# Side-chain changes in a nanobody against a tetratricopeptide repeat protein

An arginine lay among the nonpolar side chains of a largely helical site on the target, a tetratricopeptide repeat protein from Pseudomonadota. A nanobody (VHH) facing this site was altered one residue at a time, and each trial was compared with the running best, initially the starting design. All structures and binding outcomes were computed predictions, and none was measured.

Target sequence: MDLLDFEAQGLYFEQQEVAGVKELLAQASESYADGAAELPLLQAYFKAPESLNVLVALNRFYYYQHRLDEALEATMKALAVIRPMLDFPDDWRLLSLTHIETTPSGLLTQVRLYLFTLKAIGFLYMRLNQLELSQEIFEKLVALDEKNRIGAQALLDLVLHCQAEIEQDVAKRGMA

Starting nanobody: EVQLVESGGGLVQAGGSLRLSCVASGIGANTDYAAWYRQPPGNERDWVATILEERIFYADSVKGRFTVSRDNAKNTLYLQMNSLEPEDTATYYCWDIDSDIWGQGTLVTVSS

Residues were numbered sequentially along each chain, without an antibody numbering scheme. In the starting model, the arginine, target R127, met binder Y33 in CDR1, the first of the three binding loops. In CDR3, binder W95 and I97 covered a nonpolar patch formed by target F123, A154, L155 and L158. CDR2 and the framework lay along the helix carrying target H161, C162 and E165.

Trial 1. E53R reversed the charge of a CDR2 glutamate that only grazed target H66 and R127. Predicted affinity was essentially unchanged, and the change was not kept. The new arginine found no steady partner, which suggested that charge alone mattered little here in the starting design.

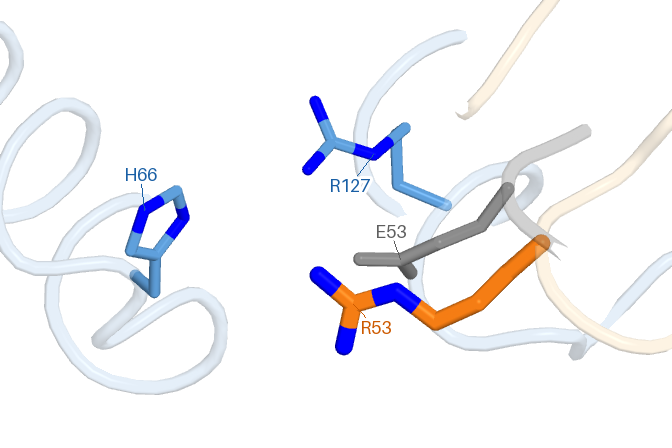
E53R near target H66 and R127, with the old side chain in gray, the new one in orange and target residues in blue. Throughout, dashed lines are the polar contacts of just the one model drawn; a bond that most other predictions lack is treated as absent in the text.

Trial 2. F57V put a small, branched side chain in place of a CDR2 ring that rested on target C162 and E165. The variant was predicted to bind worse and was set aside. It could not be placed reliably on the target, so its contacts were unknown, but valine was probably too short to cover the same stretch of helix.

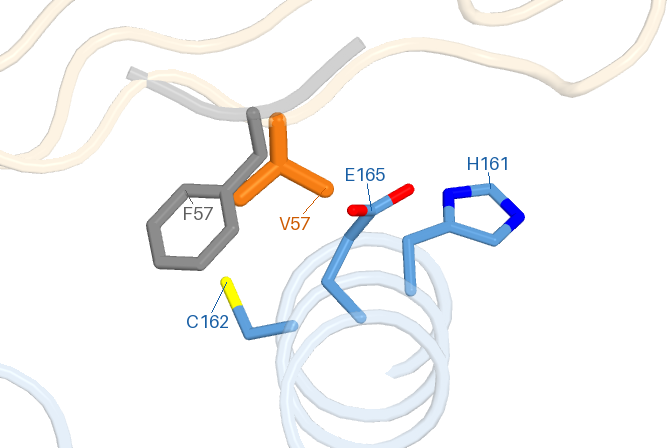
F57V beside target H161, C162 and E165.

Trial 3. I97R replaced the CDR3 isoleucine that lay against target F123 and L158. Predicted affinity fell, and isoleucine stayed. No dependable binding arrangement emerged. A likely cause was the cost of moving a charged group out of water and onto a nonpolar patch.

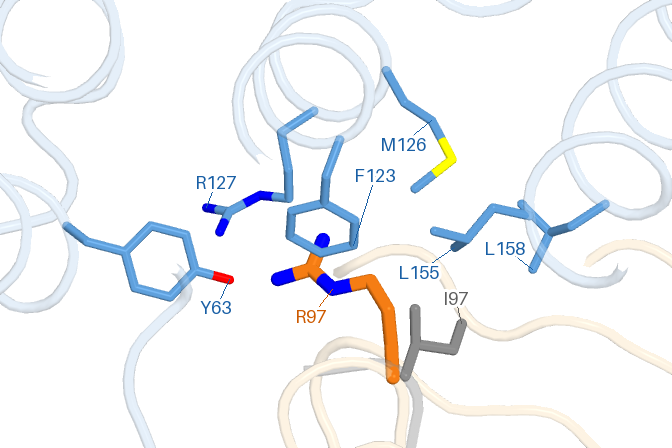
I97R laid onto the earlier design's pose, with target Y63, F123, M126, R127, L155 and L158.

Trial 4. R55G removed a CDR2 side chain that formed a hydrogen bond with N129, in a target loop. This was expected to reduce affinity and was not carried forward. The variant's position on the target was uncertain. Glycine could not supply that side-chain bond and may also have loosened CDR2.

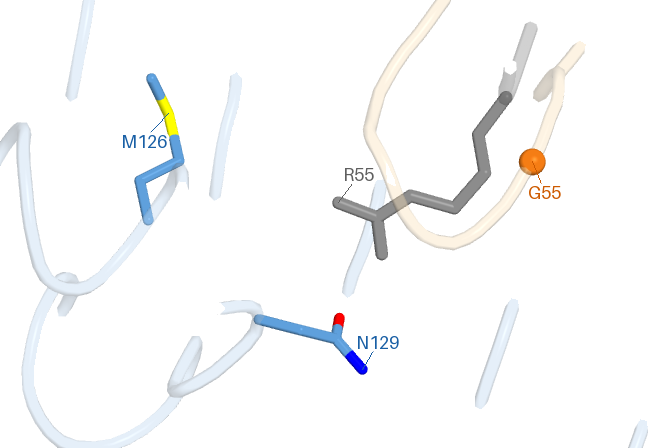
R55G near target M126 and N129.

Trial 5. I27M exchanged a CDR1 isoleucine, which just brushed target M1, for the more flexible methionine. The variant was predicted to bind about as well, and the running best stood. Methionine made no lasting contact, consistent with a position at the margin of the interface.

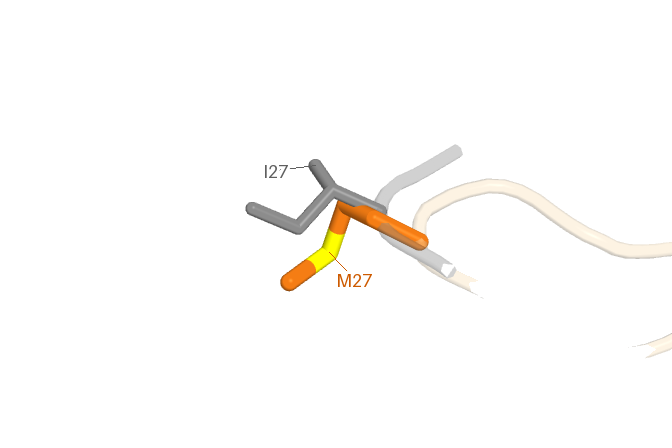
I27M, with no target residue close enough to be drawn.

Trial 6. L52I shifted the branch point of a CDR2 side chain in faint contact with target L158 and C162. The result was expected to be a weaker binder, so leucine was retained. The variant had no reliable modelled placement, and leucine's slight contacts did not explain the loss. Branching nearer the backbone may have disturbed the loop.

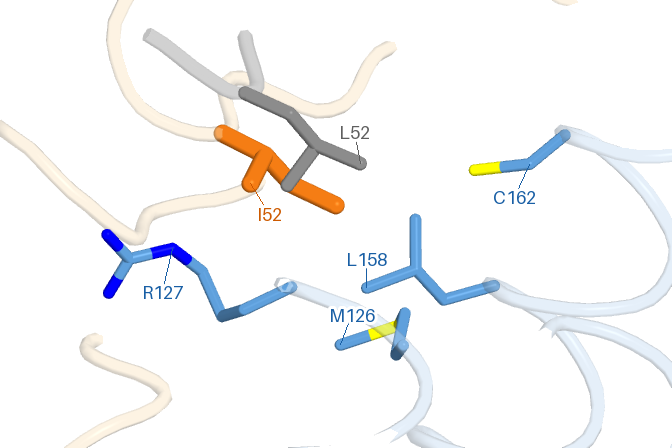
L52I among target M126, R127, L158 and C162.

Trial 7. R55H substituted histidine for the CDR2 arginine that bonded to target N129. Predicted affinity fell, and the change was dropped. The complex was too uncertain for contacts to be assigned. Taken with the glycine result, this suggested that the position benefited from arginine's reach or charge, since histidine is shorter and mostly neutral.

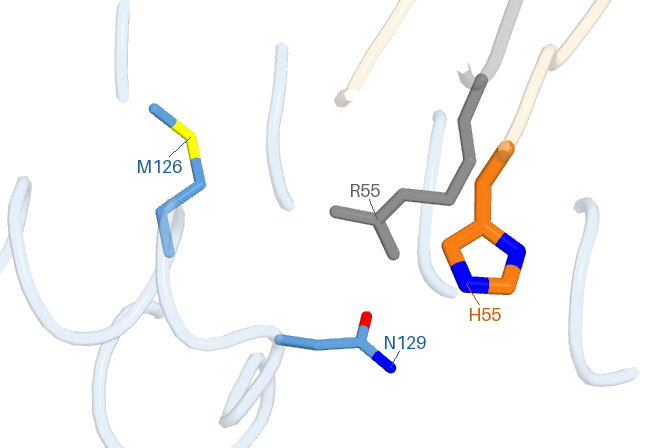
R55H near target M126 and N129.

Trial 8. D98L placed a nonpolar side chain in CDR3, where aspartate hydrogen-bonded to target Y63 and lay against both that residue and target F123. The variant was predicted to bind worse and was not kept. It settled into no clear orientation. Leucine might have suited the aromatic rings, but its inability to accept a side-chain hydrogen bond probably mattered more.

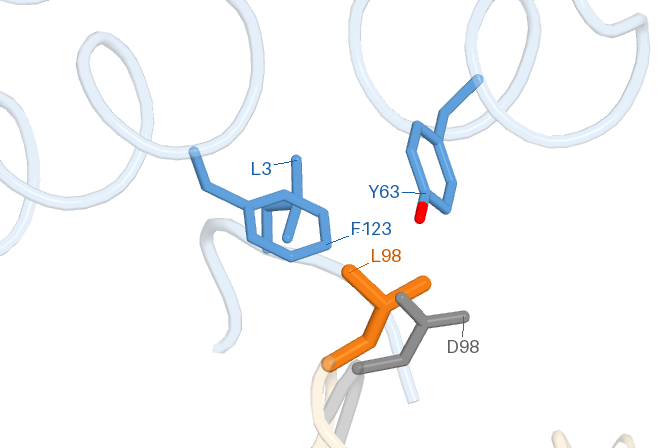
D98L laid onto the earlier design's pose, with target L3, Y63 and F123.

Trial 9. F57D swapped the CDR2 ring on target C162 and E165 for a short acidic group. The change was expected to reduce affinity, and phenylalanine remained. The model gave no trustworthy view of the interface. As with valine, lost surface coverage was a plausible cause, perhaps compounded by repulsion from target E165.

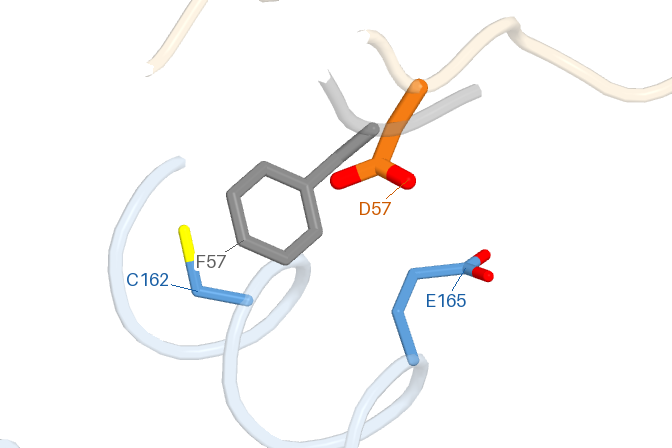
D57 replacing phenylalanine in F57D, beside target C162 and E165.

Trial 10. Y33K introduced lysine for the CDR1 tyrosine that leaned on target R127 and hydrogen-bonded to it. Predicted affinity fell, leaving the running best as it was. The new contacts could not be established, although a positive charge so near the target arginine was probably unfavorable.

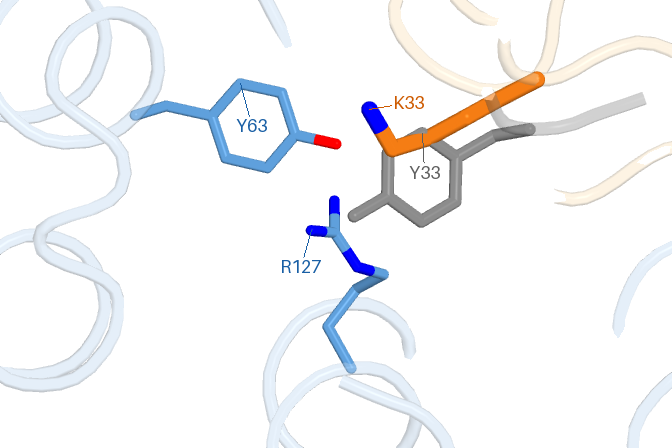
Y33K near target Y63 and R127.

Trial 11. G28D added an acidic side chain at a CDR1 glycine that skimmed target M1 and Y64. Little effect on affinity was expected, and glycine was retained. The aspartate rested against target Y64, while binder R55 lost its hydrogen bond to target N129. The gain and loss may have offset each other.

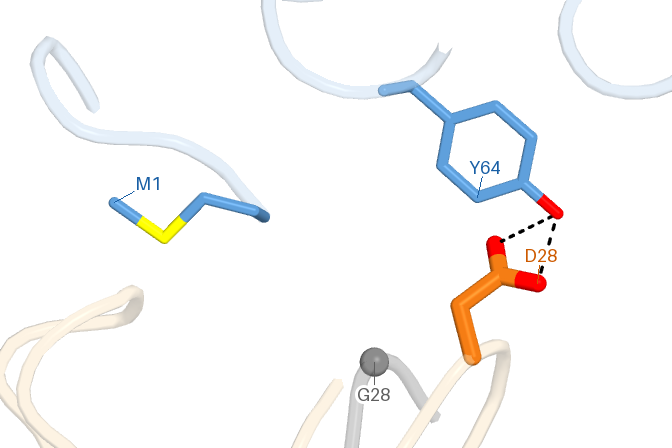
G28D beside target M1 and Y64.

Trial 12. Y33F removed the hydroxyl from the CDR1 tyrosine that lay on target R127 and shared a hydrogen bond with it. Predicted affinity rose sharply, and the variant became the running best. The bond was gone, but the ring now contacted target F123, M126 and L158 as well as R127. Binder L52 also came against target R127, and binder R55 against target I166. The hydroxyl had perhaps been a poor fit in this partly nonpolar space, and its removal may have let the surfaces settle together.

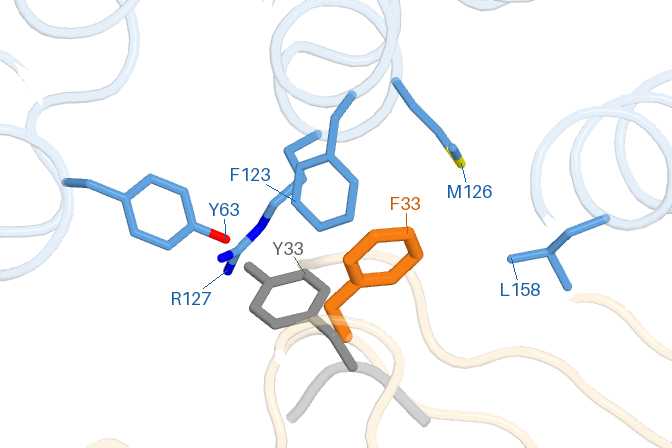
Y33F among target Y63, F123, M126, R127 and L158.

Trial 13. S99K lengthened a CDR3 serine and gave the position a positive charge. The serine had touched target M1 at the start but had no steady contact in the running best. The variant was predicted to bind about equally well and was not adopted. Lysine only brushed target M1, apparently too peripheral to help. Contacts of binder R55 with target I166 and of binder W95 with target A154 were lost without evident cost.

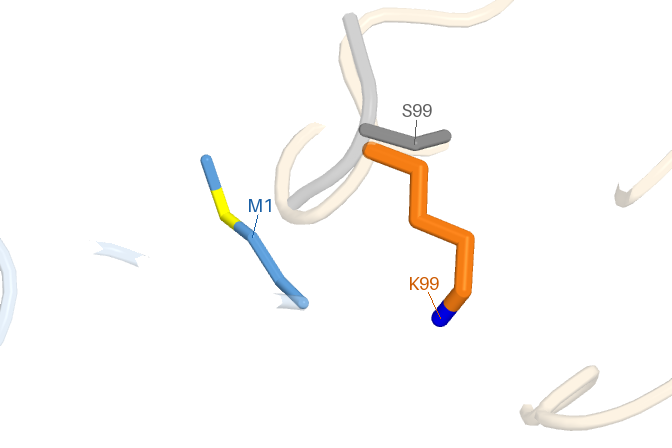
S99K near target M1.

Trial 14. D98I replaced the CDR3 aspartate, which by now touched target M1 and Y63, hydrogen-bonded to the latter and formed a salt bridge with target R127. The variant was expected to be a much weaker binder and was discarded. No well-defined complex was obtained. With both leucine and isoleucine disfavored, the position appeared to need aspartate's polar interactions more than nonpolar bulk.

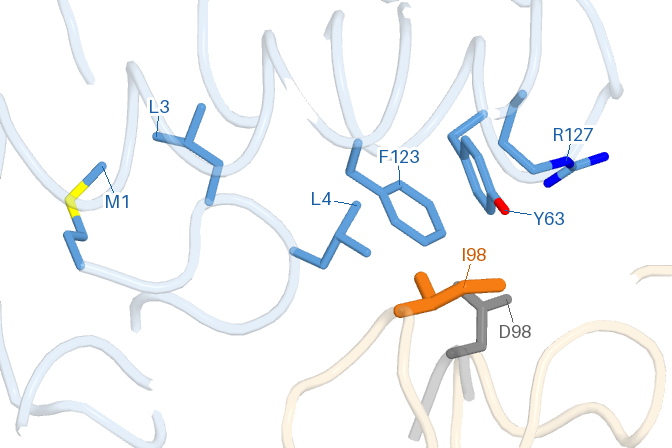
D98I among target M1, L3, L4, Y63, F123 and R127.

Trial 15. E53N put a shorter, neutral amide in place of the CDR2 glutamate, which formed a salt bridge with target R127 in the running best. The change was expected to enhance affinity and was carried forward, giving Y33F/E53N. Asparagine hydrogen-bonded to target R127, including its backbone, and to target N129. Binder R55 left target N129 and I166 for a salt bridge with target D169, and binder T50 lost contact with target C162. An amide can both donate and accept hydrogen bonds, which probably suited this helix end better than a long side chain of either charge.

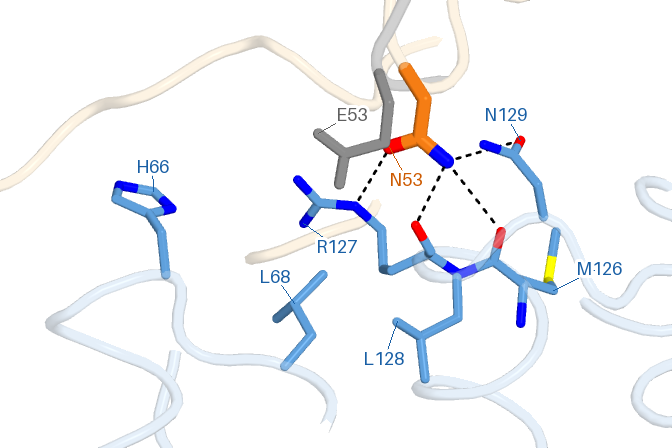
E53N among target H66, L68, M126, R127, L128 and N129.

Trial 16. F33Q exchanged the CDR1 ring lying against target F123, M126, R127 and L158 for a flexible, polar side chain. Predicted affinity rose, and this variant became the running best. Glutamine kept only the contact with target R127, while binder W95 regained contact with target L158. The contacts did not fully explain the gain. Across the residues tried here, an uncharged side chain smaller than tyrosine seemed to fit best, although glutamine was tried only alongside binder N53.

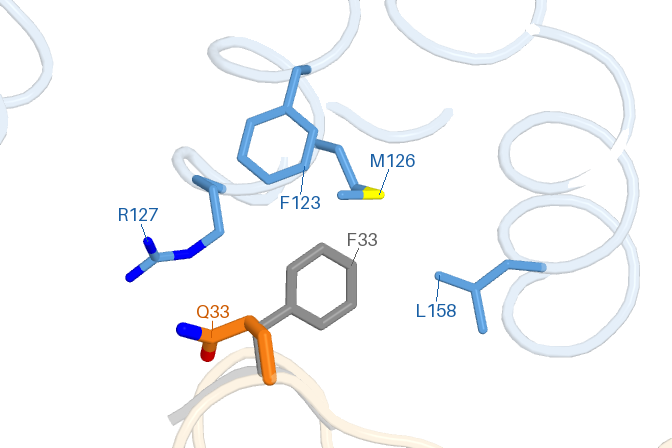
F33Q among target F123, M126, R127 and L158.

Trial 17. F57L substituted leucine for the CDR2 ring, which now spanned target C162, E165 and I166. The variant was predicted to bind worse, and phenylalanine was kept. Leucine still reached target C162 and E165 but not I166. The backbone hydrogen bond from binder Y58 to target E165 disappeared, as did the contact of binder W95 with target L158. New contacts of binder L52 with target L158 and binder D98 with target Y63 did not compensate, nor did a salt bridge from binder D100 to target K119. The broad ring probably helped seat its neighbors along the helix.

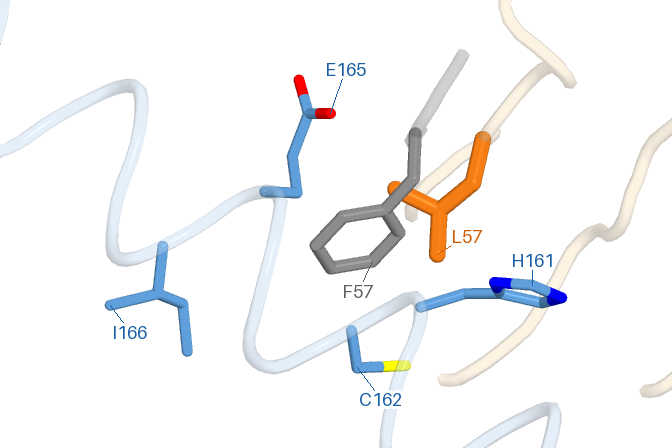
F57L beside target H161, C162, E165 and I166.

The best design overall came from trial 16 and differed from the start by Y33Q/E53N. It was predicted to bind far better than the starting nanobody, and its interface was modelled with confidence.

Final nanobody: EVQLVESGGGLVQAGGSLRLSCVASGIGANTDQAAWYRQPPGNERDWVATILNERIFYADSVKGRFTVSRDNAKNTLYLQMNSLEPEDTATYYCWDIDSDIWGQGTLVTVSS

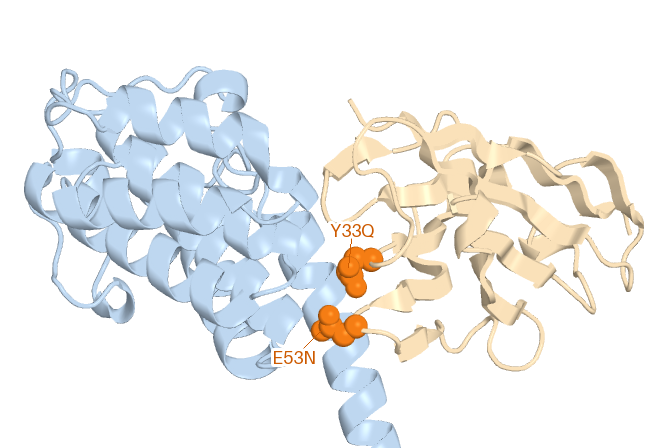
The whole final complex, with the target in pale blue, the binder in pale orange and the Y33Q/E53N side chains as orange spheres.

Around target R127, the predictions favored uncharged, modestly sized side chains at binder positions 33 and 53. Glutamine or, less so, phenylalanine suited position 33, where lysine was disfavored. Asparagine suited position 53, and in the final model it hydrogen-bonded to target R127 and N129 and to the backbone of target M126 and R127. Charged residues were favored at binder R55, which ended up paired with target D169, and binder D98, which bonded to target Y63.

Along the nonpolar surface, the predictions favored binder I97 against target F123 and L158, binder L52 against target M126, and the aromatic ring of binder F57 across target C162, E165 and I166. Binder W47, T50, Y58, K63 and W95 also carried contacts but were never varied. The changes to avoid, by these predictions, were positive charge at binder positions 33 and 97, aliphatic replacements at 98, shorter side chains at 55, branching next to the backbone at 52, and loss of the ring at 57.